The binder covers a mostly helical patch on a DUF2383 domain-containing protein from Planctomycetota. The patch runs from the end of one helix, through a short loop and along the next helix, where nonpolar side chains lie among arginines and acidic residues. The binder is a 66-residue minibinder with three helices.

Target sequence: MTDRREVIEILNDLLSLERGSLISHLLASTVFVSRATAREDLAVRRMVREIDEHQRWLVDAIVGLRGGVAPGRPDPRAAELHYQELRHVLPRVIRNEQRIVEEYEQALPRLGAWPEAAAASSRILARHREHVRELTSFMTSGAPPAAGSVSAAK

Starting binder sequence: MLSPEDQEIAEDFLELVGMAGYRELLRAYARMARDPSLPPELRRAYRERRREVKRIFREYFRERRQ

The predicted pose of the binder on its target:
Amino acid sequence: MTDRREVIEILNDLLSLERGSLISHLLASTVFVSRATAREDLAVRRMVREIDEHQRWLVDAIVGLRGGVAPGRPDPRAAELHYQELRHVLPRVIRNEQRIVEEYEQALPRLGAWPEAAAASSRILARHREHVRELTSFMTSGAPPAAGSVSAAK
Amino acid sequence: MLSPEDQEIAEDFLELVGMAGYRELLRAYARMARDPSLPPELRRAYRERRREVKRIFREYFRERRQ
């Protein structure tokens, strides 16, 4: 069974993932800012605020267990993403969100004895799954139509 | 009339940030639109985005009143 110290370690790992979320870098991307609809821009801004909420919930859970909150660390992927902002930011953001989903899926069974942590983590997982769906839909709306040449033909 | 997706996005956004957060967003767009350190096309994109977001929320408020 997962003990308190192990749960605190799990929650800090999840907190590290939330701090490393790349969603906010879409807002700095010239390609995304130029192409996004207002709906997509608002969705990304909502996702950024949700990431802030996730961090707060995780911190509250760790403190409630009398754990130490791990310090934030620079994310080298964020630096690389900034360097590449003009071209392929969205696929990298999606992959990062998929990684977060996978980590929450692996963590949840280990939180079963800790109802508050499990409930918070389950809600956060649902939000990251939705982030993946929404961000993926931006990929298809921004791609050239597969039938573009066909629509020009009679 | 707003699409169901636009209604949901506006509602979800306001739930998280409130009217104050919405007004701050519009101010942020305006600041970016005037930021001389940004390329002109990016400044224009922020100006257009501000108008479009404002239109979505004005329609959302109108429909909610009904």
């Amino acid at each position: 069974m997962t003990d308190r110290r192990e749960v605190i370690e799990i929650l800090n790992d999840l907190l590290s993932l939330e701090r490393g979320s790349l969603i906010s870098h879409l807002l700095a991307s010239t390609v995304f800012v130029s192409r996004a609809t207002a709906r997509e821009d608002l969705a990304v801004r909502r996702m950024v605020r949700e990431i802030d909420e996730h961090q707060r919930w995780l911190v509250d859970a760790i403190v409630g267990l009398r754990g130490g909150v791990a310090p934030g660390r620079p994310d080298p992927r964020a630096a690389e993403l900034h360097y590449q902002e003009l071209r392929h930011v969205l696929p990298r953001v999606i992959r990062n969100e998929q990684r977060i989903v996978e980590e929450y899926e692996q963590a949840l069974p280990r939180l079963g004895a800790w109802p508050e942590a499990a409930a918070a983590s389950s809600r956060i997982l649902a939000r990251h799954r939705e982030h993946v769906r929404e961000l993926t839909s931006f990929m298809t709306s921004g791609a050239p139509p597969a039938a573009g040449s066909v629509s020009a033909a009679k | 009339m707003l699409s169901p997706e636009d209604q949901e996005i506006a509602e979800d956004f306001l739930e998280l940030v409130g009217m104050a957060g919405y007004r701050e967003l519009l101010r942020a767009y305006a600041r970016m639109a005037r930021d001389p350190s940004l390329p002109p096309e990016l400044r224009r994109a922020y100006r257009e985005r501000r108008r479009e977001v404002k239109r979505i929320f004005r329609e959302y408020f109108r429909e909610r009143r009904q």

At the start, binder helix 1 lies along the target from Arg39 to Arg49, helix 2 meets target Asp41 and Arg45, and helix 3 reaches from target Thr30 to Leu42. All structures and outcomes here are computed rather than measured, so every statement about binding is a prediction. Each variant is made from the incumbent, the best design so far, and compared with it. Mutations always refer to the binder.

The predicted outcome of p.Asp6Asn + p.Leu16Asn is a greatly destabilized complex. In binder helix 1, Asp6 forms a salt bridge with target Arg39, which the neutral Asn6 gives up. Binder Leu16 rests against target Arg46 and Arg49, whereas Asn16 reaches only Arg46, and binder Tyr29 also loses its hold on target Arg45. The lost charge and the lost nonpolar surface may both contribute.

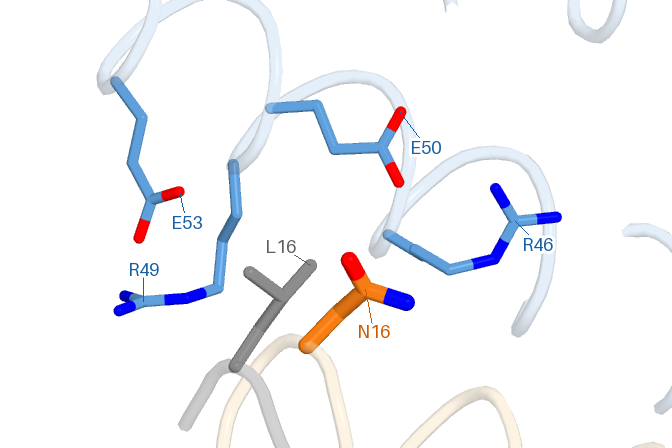
p.Leu16Asn beside target Arg46, Arg49 and Glu50, with the old side chain in gray, the new one in orange and target residues in blue. The close-ups each come from a single predicted structure, whose polar contacts are dashed; some don't hold up in repeat predictions, and the text doesn't count them.

By the model's reckoning, p.Ala45Arg + p.Arg49Lys is a stronger binder than the incumbent, and both mutations are carried forward. In helix 3, binder Ala45 only grazes target Val33, while the longer arginine lies against target Ser34 and hydrogen-bonds to the backbone of Ser34 and Ala36. Binder Lys49 preserves its predecessor's hydrogen bonds to the backbone of target Val33 and Ala36 and its salt bridge with Asp41. Target Arg39 trades binder Glu5 for Glu52 and Ile56, with the like-charged Arg55 now nearby, and binder Tyr29 lets go of target Arg45. The new backbone bonds are a plausible source of the gain, though neither mutation is tested alone.

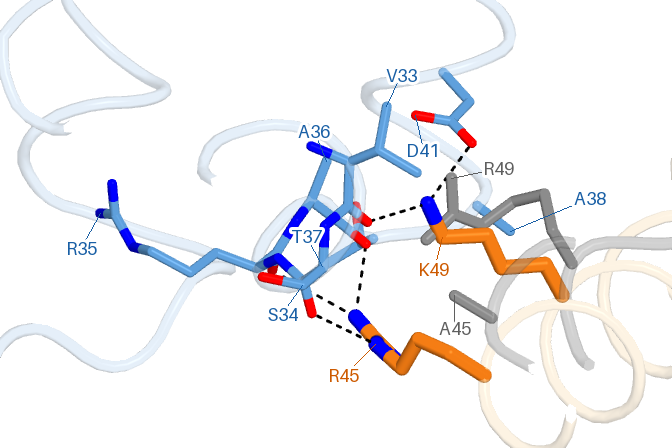
p.Ala45Arg + p.Arg49Lys beside target Val33 through Ala38 and Asp41.

With p.Tyr29Ile + p.Glu52Asp, the complex is expected to form far less readily. In the incumbent, Tyr29 of helix 2 hydrogen-bonds to target Asp41, and Glu52 of helix 3 touches target Ala38 and pairs with Arg39. Isoleucine has no hydroxyl and aspartate has a shorter reach, so both links may suffer, but the variant cannot be placed reliably on the target.

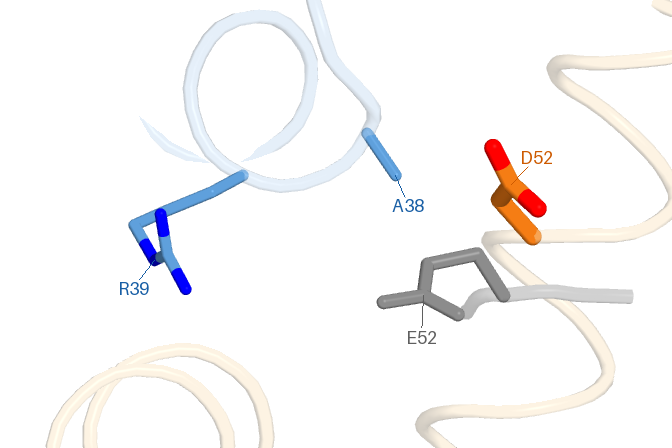
p.Glu52Asp beside target Ala38 and Arg39.

Modelled with the target, p.Leu16Asn + p.Tyr29Asn is seemingly a much weaker binder. Its position is too uncertain for new contacts to be read. A short, polar asparagine is probably a poor substitute both for binder Leu16, which lies against target Arg46 and Glu50, and for binder Tyr29, which reaches target Asp41.

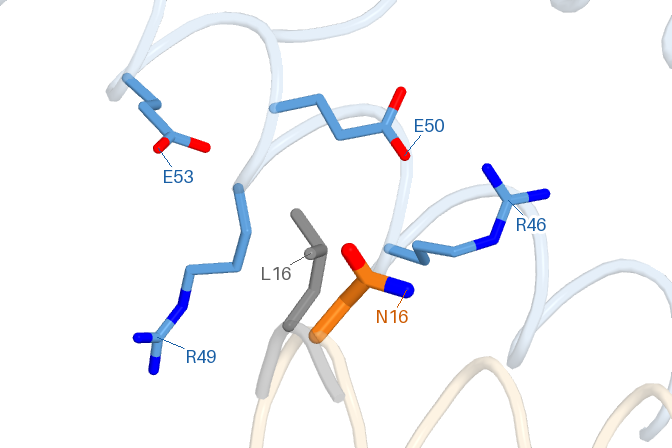
p.Leu16Asn with target Arg46, Arg49, Glu50 and Glu53.

The p.Asp12Pro + p.Arg45Glu mutant should, by prediction, bind far less avidly than the incumbent. Binder position 12 just brushes target Arg46 either way, but proline may distort helix 1. Binder Glu45 loses the hydrogen bonds to the backbone of target Ser34 and Ala36, as fits a side chain that cannot donate them. The salt bridge from binder Lys49 to target Asp41 also goes, as does the contact of binder Ile56 with target Arg39.

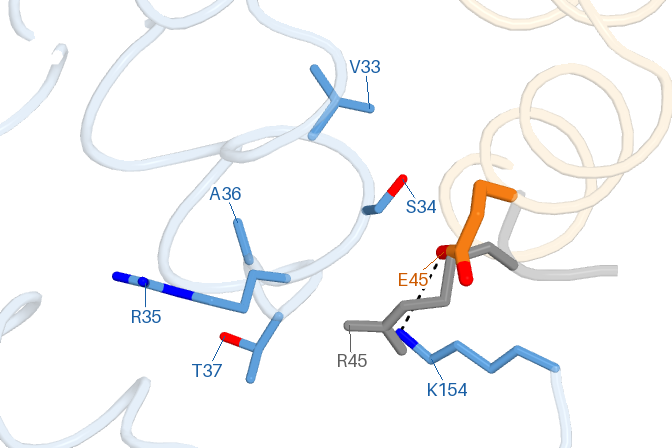
p.Arg45Glu beside target Val33 through Thr37.

The computed outcome of p.Leu42Glu + p.Glu52Arg is a far less stable complex, with no dependable arrangement of the chains. Binder Leu42, which sits against target Ser34, becomes charged, and the reversal at binder position 52 replaces the acidic partner of target Arg39 with another arginine. Lost nonpolar contact and charge repulsion are both reasonable suspects.

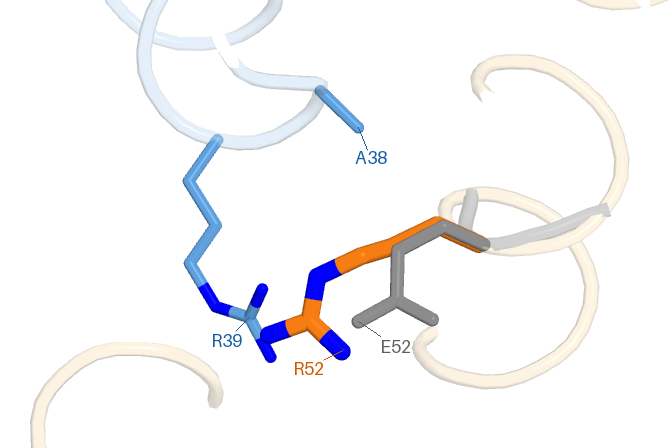
p.Glu52Arg, laid onto the earlier design's pose, beside target Ala38 and Arg39.

The model rates p.Asp12Glu + p.Phe57Lys a much weaker binder than the incumbent and cannot settle where it sits. Binder Asp12 hardly meets target Arg46, and glutamate keeps its charge. Binder Phe57 in helix 3 covers target Leu42, so putting a charge there looks the likelier cause, although the pair does not isolate it.

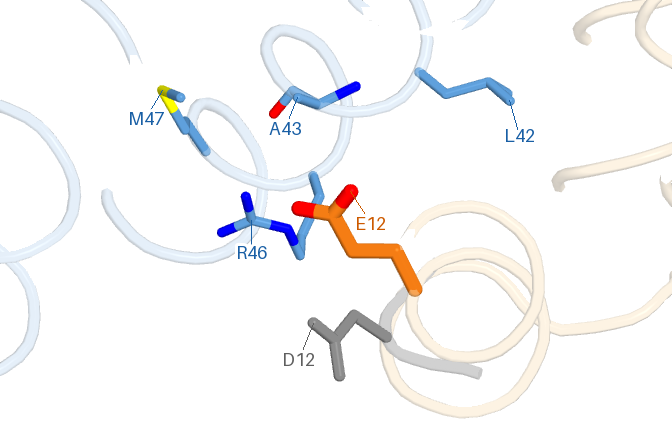
p.Asp12Glu, laid onto the earlier design's pose, near target Leu42, Ala43, Arg46 and Met47.

After p.Asp6Leu + p.Phe13Leu, the complex is predicted to form much less readily, and its geometry is uncertain. Leucine cannot reproduce the salt bridge from binder Asp6 to target Arg39. It also offers less surface than the ring of binder Phe13, which lies across target Leu42 and Arg45, so helix 1 may lose support at both places.

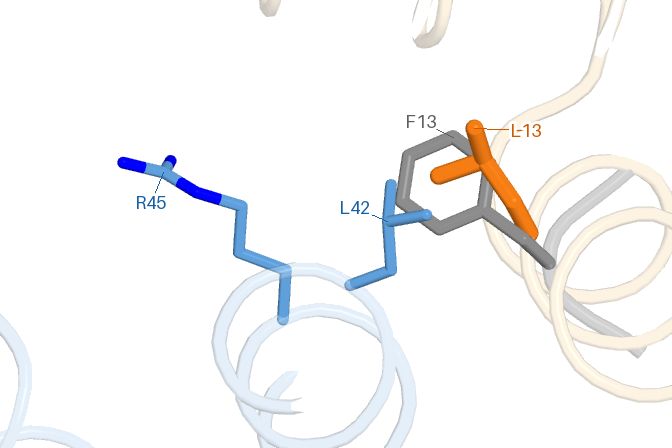
p.Phe13Leu, laid onto the earlier design's pose, beside target Leu42 and Arg45.

In the modelled complex, p.Glu52Pro + p.Arg55Lys appears to be a far weaker binder, with no trustworthy placement. Proline removes the binder carboxylate that pairs with target Arg39 and may disrupt helix 3. Lysine at binder position 55 stays positive, so it would do little to ease repulsion from that same arginine.

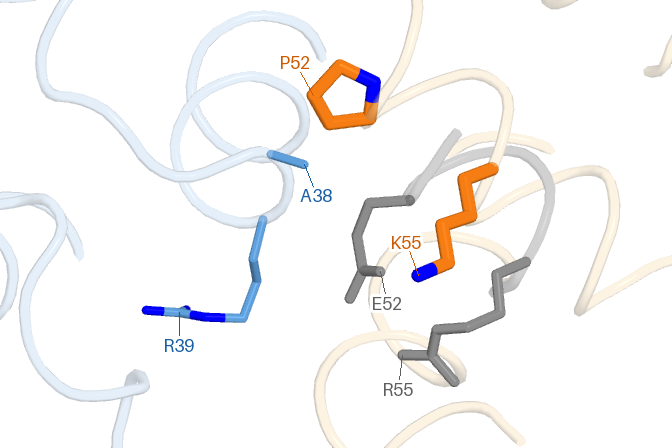
p.Glu52Pro + p.Arg55Lys beside target Ala38 and Arg39.

The p.Asp6Glu + p.Phe13Leu mutant is expected to bind less avidly than the incumbent. The binder shifts: Glu6 finds no lasting partner, and Leu13 meets target Ala38 instead of Leu42 and Arg45. Binder Ile9 leaves target Arg39 and Leu42, and binder Leu16 leaves target Arg46, while binder Val17 and Leu25 move onto target Leu42. The setback is smaller than with p.Asp6Leu + p.Phe13Leu, suggesting that glutamate is better tolerated than leucine at position 6, even without the salt bridge.

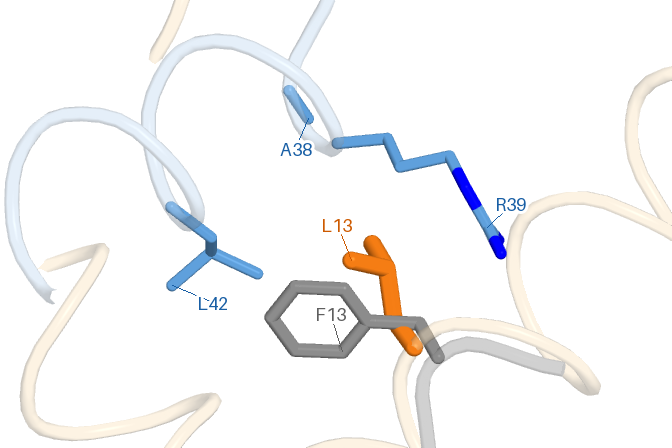
p.Phe13Leu, with the old binder laid onto the new pose, beside target Ala38, Arg39 and Leu42.

For p.Phe13Thr + p.Tyr29Arg, the predicted outcome is a sharply destabilized complex whose contacts cannot be assigned. Threonine is probably too small to replace binder Phe13 over target Leu42 and Arg45. Arginine at binder position 29 could in principle pair with target Asp41, the tyrosine's partner, but might also be repelled by target Arg45.

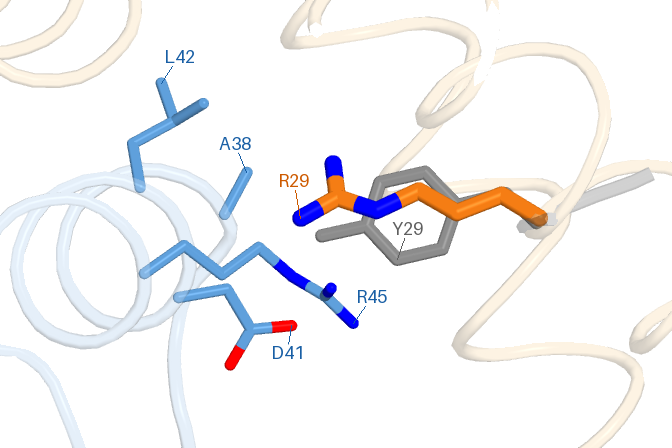
p.Tyr29Arg, laid onto the earlier design's pose, beside target Ala38, Asp41, Leu42 and Arg45.

By the model's estimate, p.Asp6Leu + p.Phe13Ile binds much more weakly than the incumbent, and it docks differently. Binder Leu6 has no stable contact in place of the salt bridge to target Arg39. Binder Ile13 still touches target Leu42 but exchanges Arg45 for Ala38. Nonpolar character at these two positions is apparently not enough to hold the original arrangement.

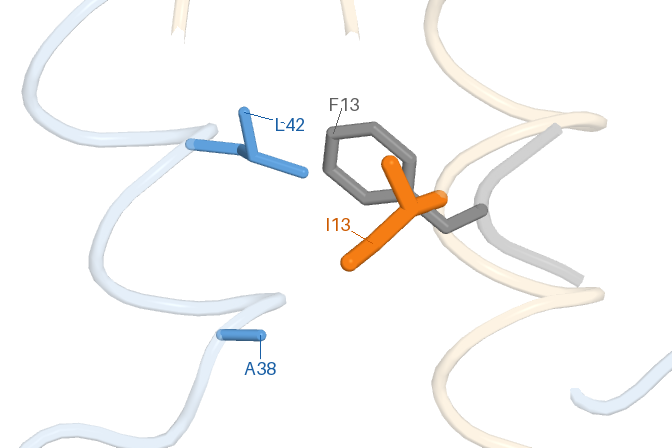
p.Phe13Ile, with the old binder laid onto the new pose, beside target Ala38 and Leu42.

Upon p.Arg45Lys + p.Lys49Gly, the complex is computed to form far less readily, and no reliable structure emerges. Glycine removes the binder side chain that bonds to target Val33, Ala36 and Asp41, and it tends to loosen helices. Lysine at binder position 45 keeps the charge but may not match arginine's hydrogen bonding to the target backbone.

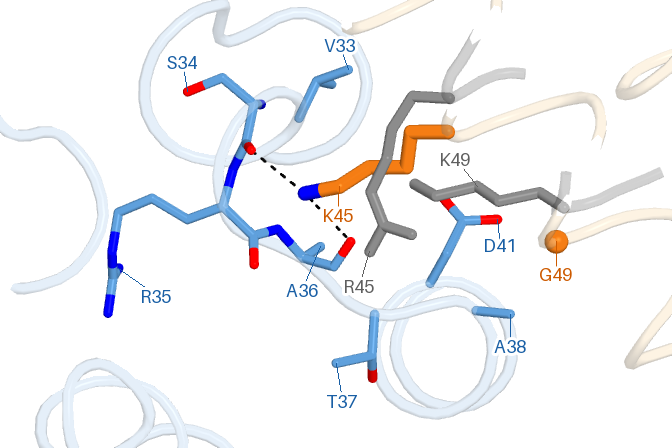
p.Arg45Lys + p.Lys49Gly beside target Val33 through Ala38 and Asp41.

Modelled in complex with the target, p.Phe13Met + p.Phe57Trp is seemingly a much weaker binder. Both binder phenylalanines rest on target Leu42, and Phe13 also reaches target Arg45. A flexible methionine and a bulkier tryptophan may fit poorly around that leucine, but the variant's placement is too uncertain to show how.

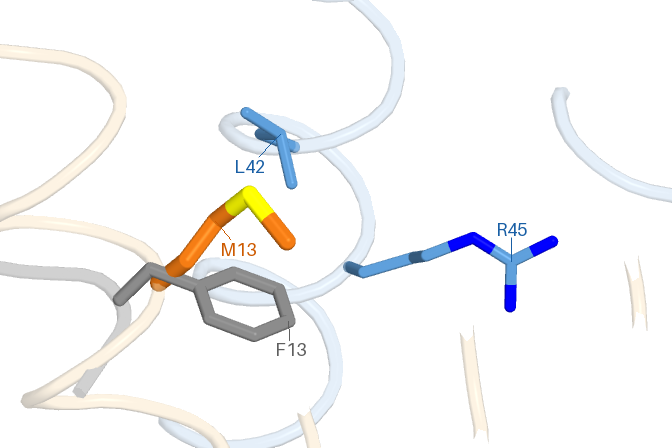
p.Phe13Met, laid onto the earlier design's pose, beside target Leu42 and Arg45.

The p.Arg45Ser + p.Lys49Phe mutant is predicted to bind more avidly, and it becomes the incumbent. Binder Phe49 gives up lysine's hydrogen bonds and salt bridge and spreads its ring over target Val33, Ala36, Thr37, Ala38 and Asp41. Binder Ser45 nestles against target Val33 and hydrogen-bonds to its backbone, replacing the bonds to Ser34 and Ala36. Binder Tyr29 regains contact with target Arg45, while binder Val53 leaves target Leu42. Broad coverage of the loop, with a small polar neighbour, may outweigh the lost bonds, but the credit belongs to the pair.

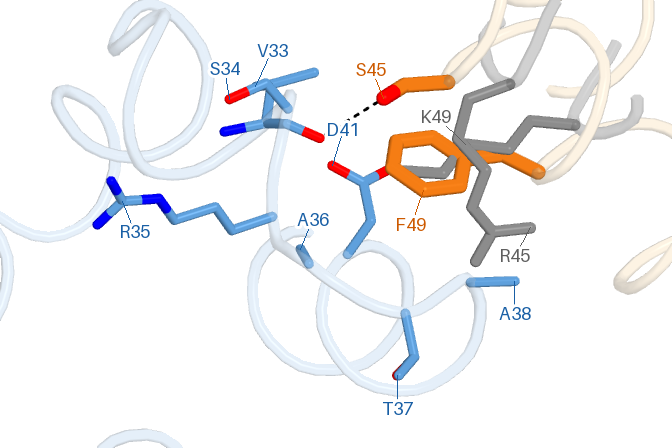
p.Arg45Ser + p.Lys49Phe beside target Val33 through Ala38 and Asp41.

The computed outcome of p.Ser45Asp + p.Phe49Leu is a greatly destabilized complex. Binder Asp45 hydrogen-bonds to target Ser34 instead of Val33, and binder Leu49 keeps only target Asp41 among the ring's partners. Binder Glu52 also loses its salt bridge with target Arg39. Uncovering the loop probably costs more than is regained where binder Tyr29 and Val53 settle against target Asp41 and Leu42.

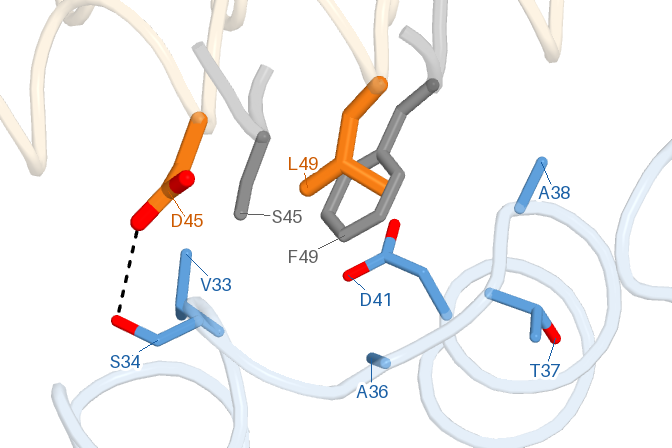
p.Ser45Asp + p.Phe49Leu beside target Val33, Ser34, Ala36, Thr37, Ala38 and Asp41.

By the model's reckoning, p.Leu16Ile + p.Glu48Asn is about as good a binder as the incumbent, and it is not carried forward. Binder Ile16 keeps leucine's contacts with target Arg46 and Glu50 and adds Arg49. In helix 3, binder Asn48 gives up only a glancing contact with target Ala38. Binder Tyr29 and Val53 gain contact with target Asp41 and Leu42, while binder Glu52 loses its salt bridge with target Arg39, so gains and losses may cancel.

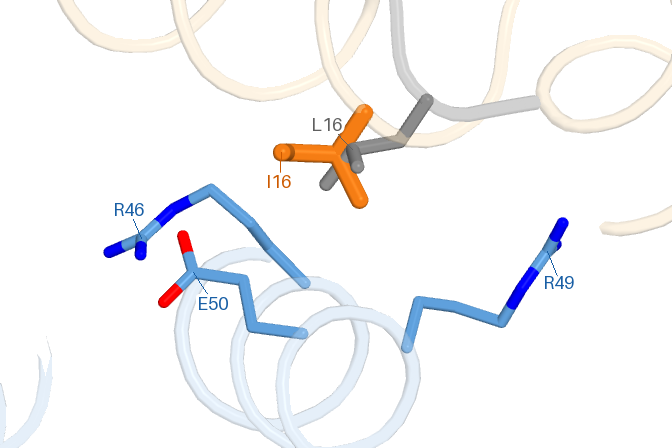
p.Leu16Ile beside target Arg46, Arg49 and Glu50.

Upon p.Phe13Trp + p.Phe49Tyr, the complex is expected to form less readily. Binder Trp13 keeps target Leu42 and Arg46 and adds Arg45. Binder Tyr49 retains the ring's coverage and adds hydrogen bonds to the backbone of target Val33 and Ala36. Binder Phe57 leaves target Leu42, perhaps crowded out by the tryptophan, but the contacts, mostly gains, do not clearly explain the decline.

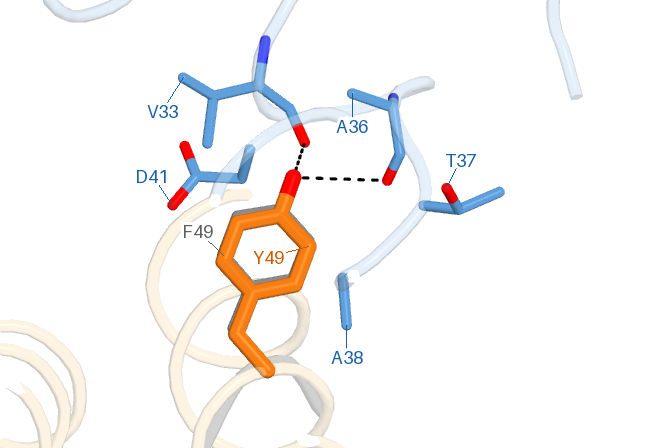
p.Phe49Tyr beside target Val33, Ala36, Thr37, Ala38 and Asp41.

The best design overall is the p.Arg45Ser + p.Lys49Phe variant, which differs from the start by p.Ala45Ser + p.Arg49Phe. It is predicted to bind far better than the starting design, and its interface is modelled with confidence.

Final binder sequence: MLSPEDQEIAEDFLELVGMAGYRELLRAYARMARDPSLPPELRRSYREFRREVKRIFREYFRERRQ

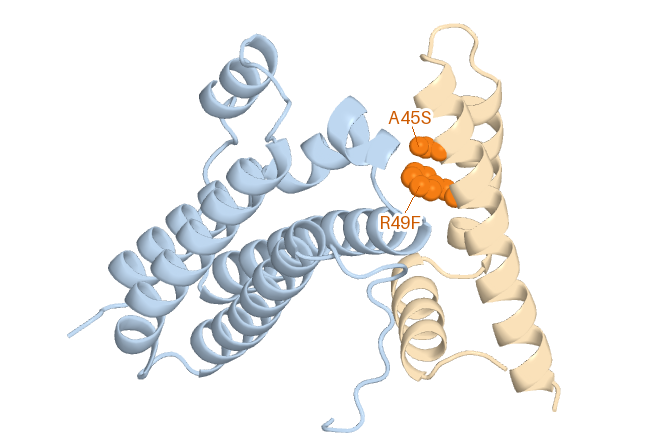
The whole final complex, with the target in pale blue, the binder in pale orange and the side chains that differ from the start as orange spheres.

The predictions favor a binder that covers the target from Val33 through the loop to Asp41, with phenylalanine at binder position 49 paired with a small hydrogen-bonding serine at 45. They also favor nonpolar cover for target Leu42 from binder Ile9, Phe13 and Phe57; every variant that replaces either phenylalanine fares worse, though always alongside another mutation. Around these, the favored design keeps acidic Asp6 and Glu52 for target Arg39, Tyr29 for target Asp41 and Arg45, and a leucine at binder position 42, while either leucine or isoleucine appears to suit binder position 16. As far as paired mutations can show, the things to avoid are proline or glycine within the helices, acids at binder position 45, loss of the acidic partners of target Arg39, and charged or short polar side chains in place of the nonpolar contacts.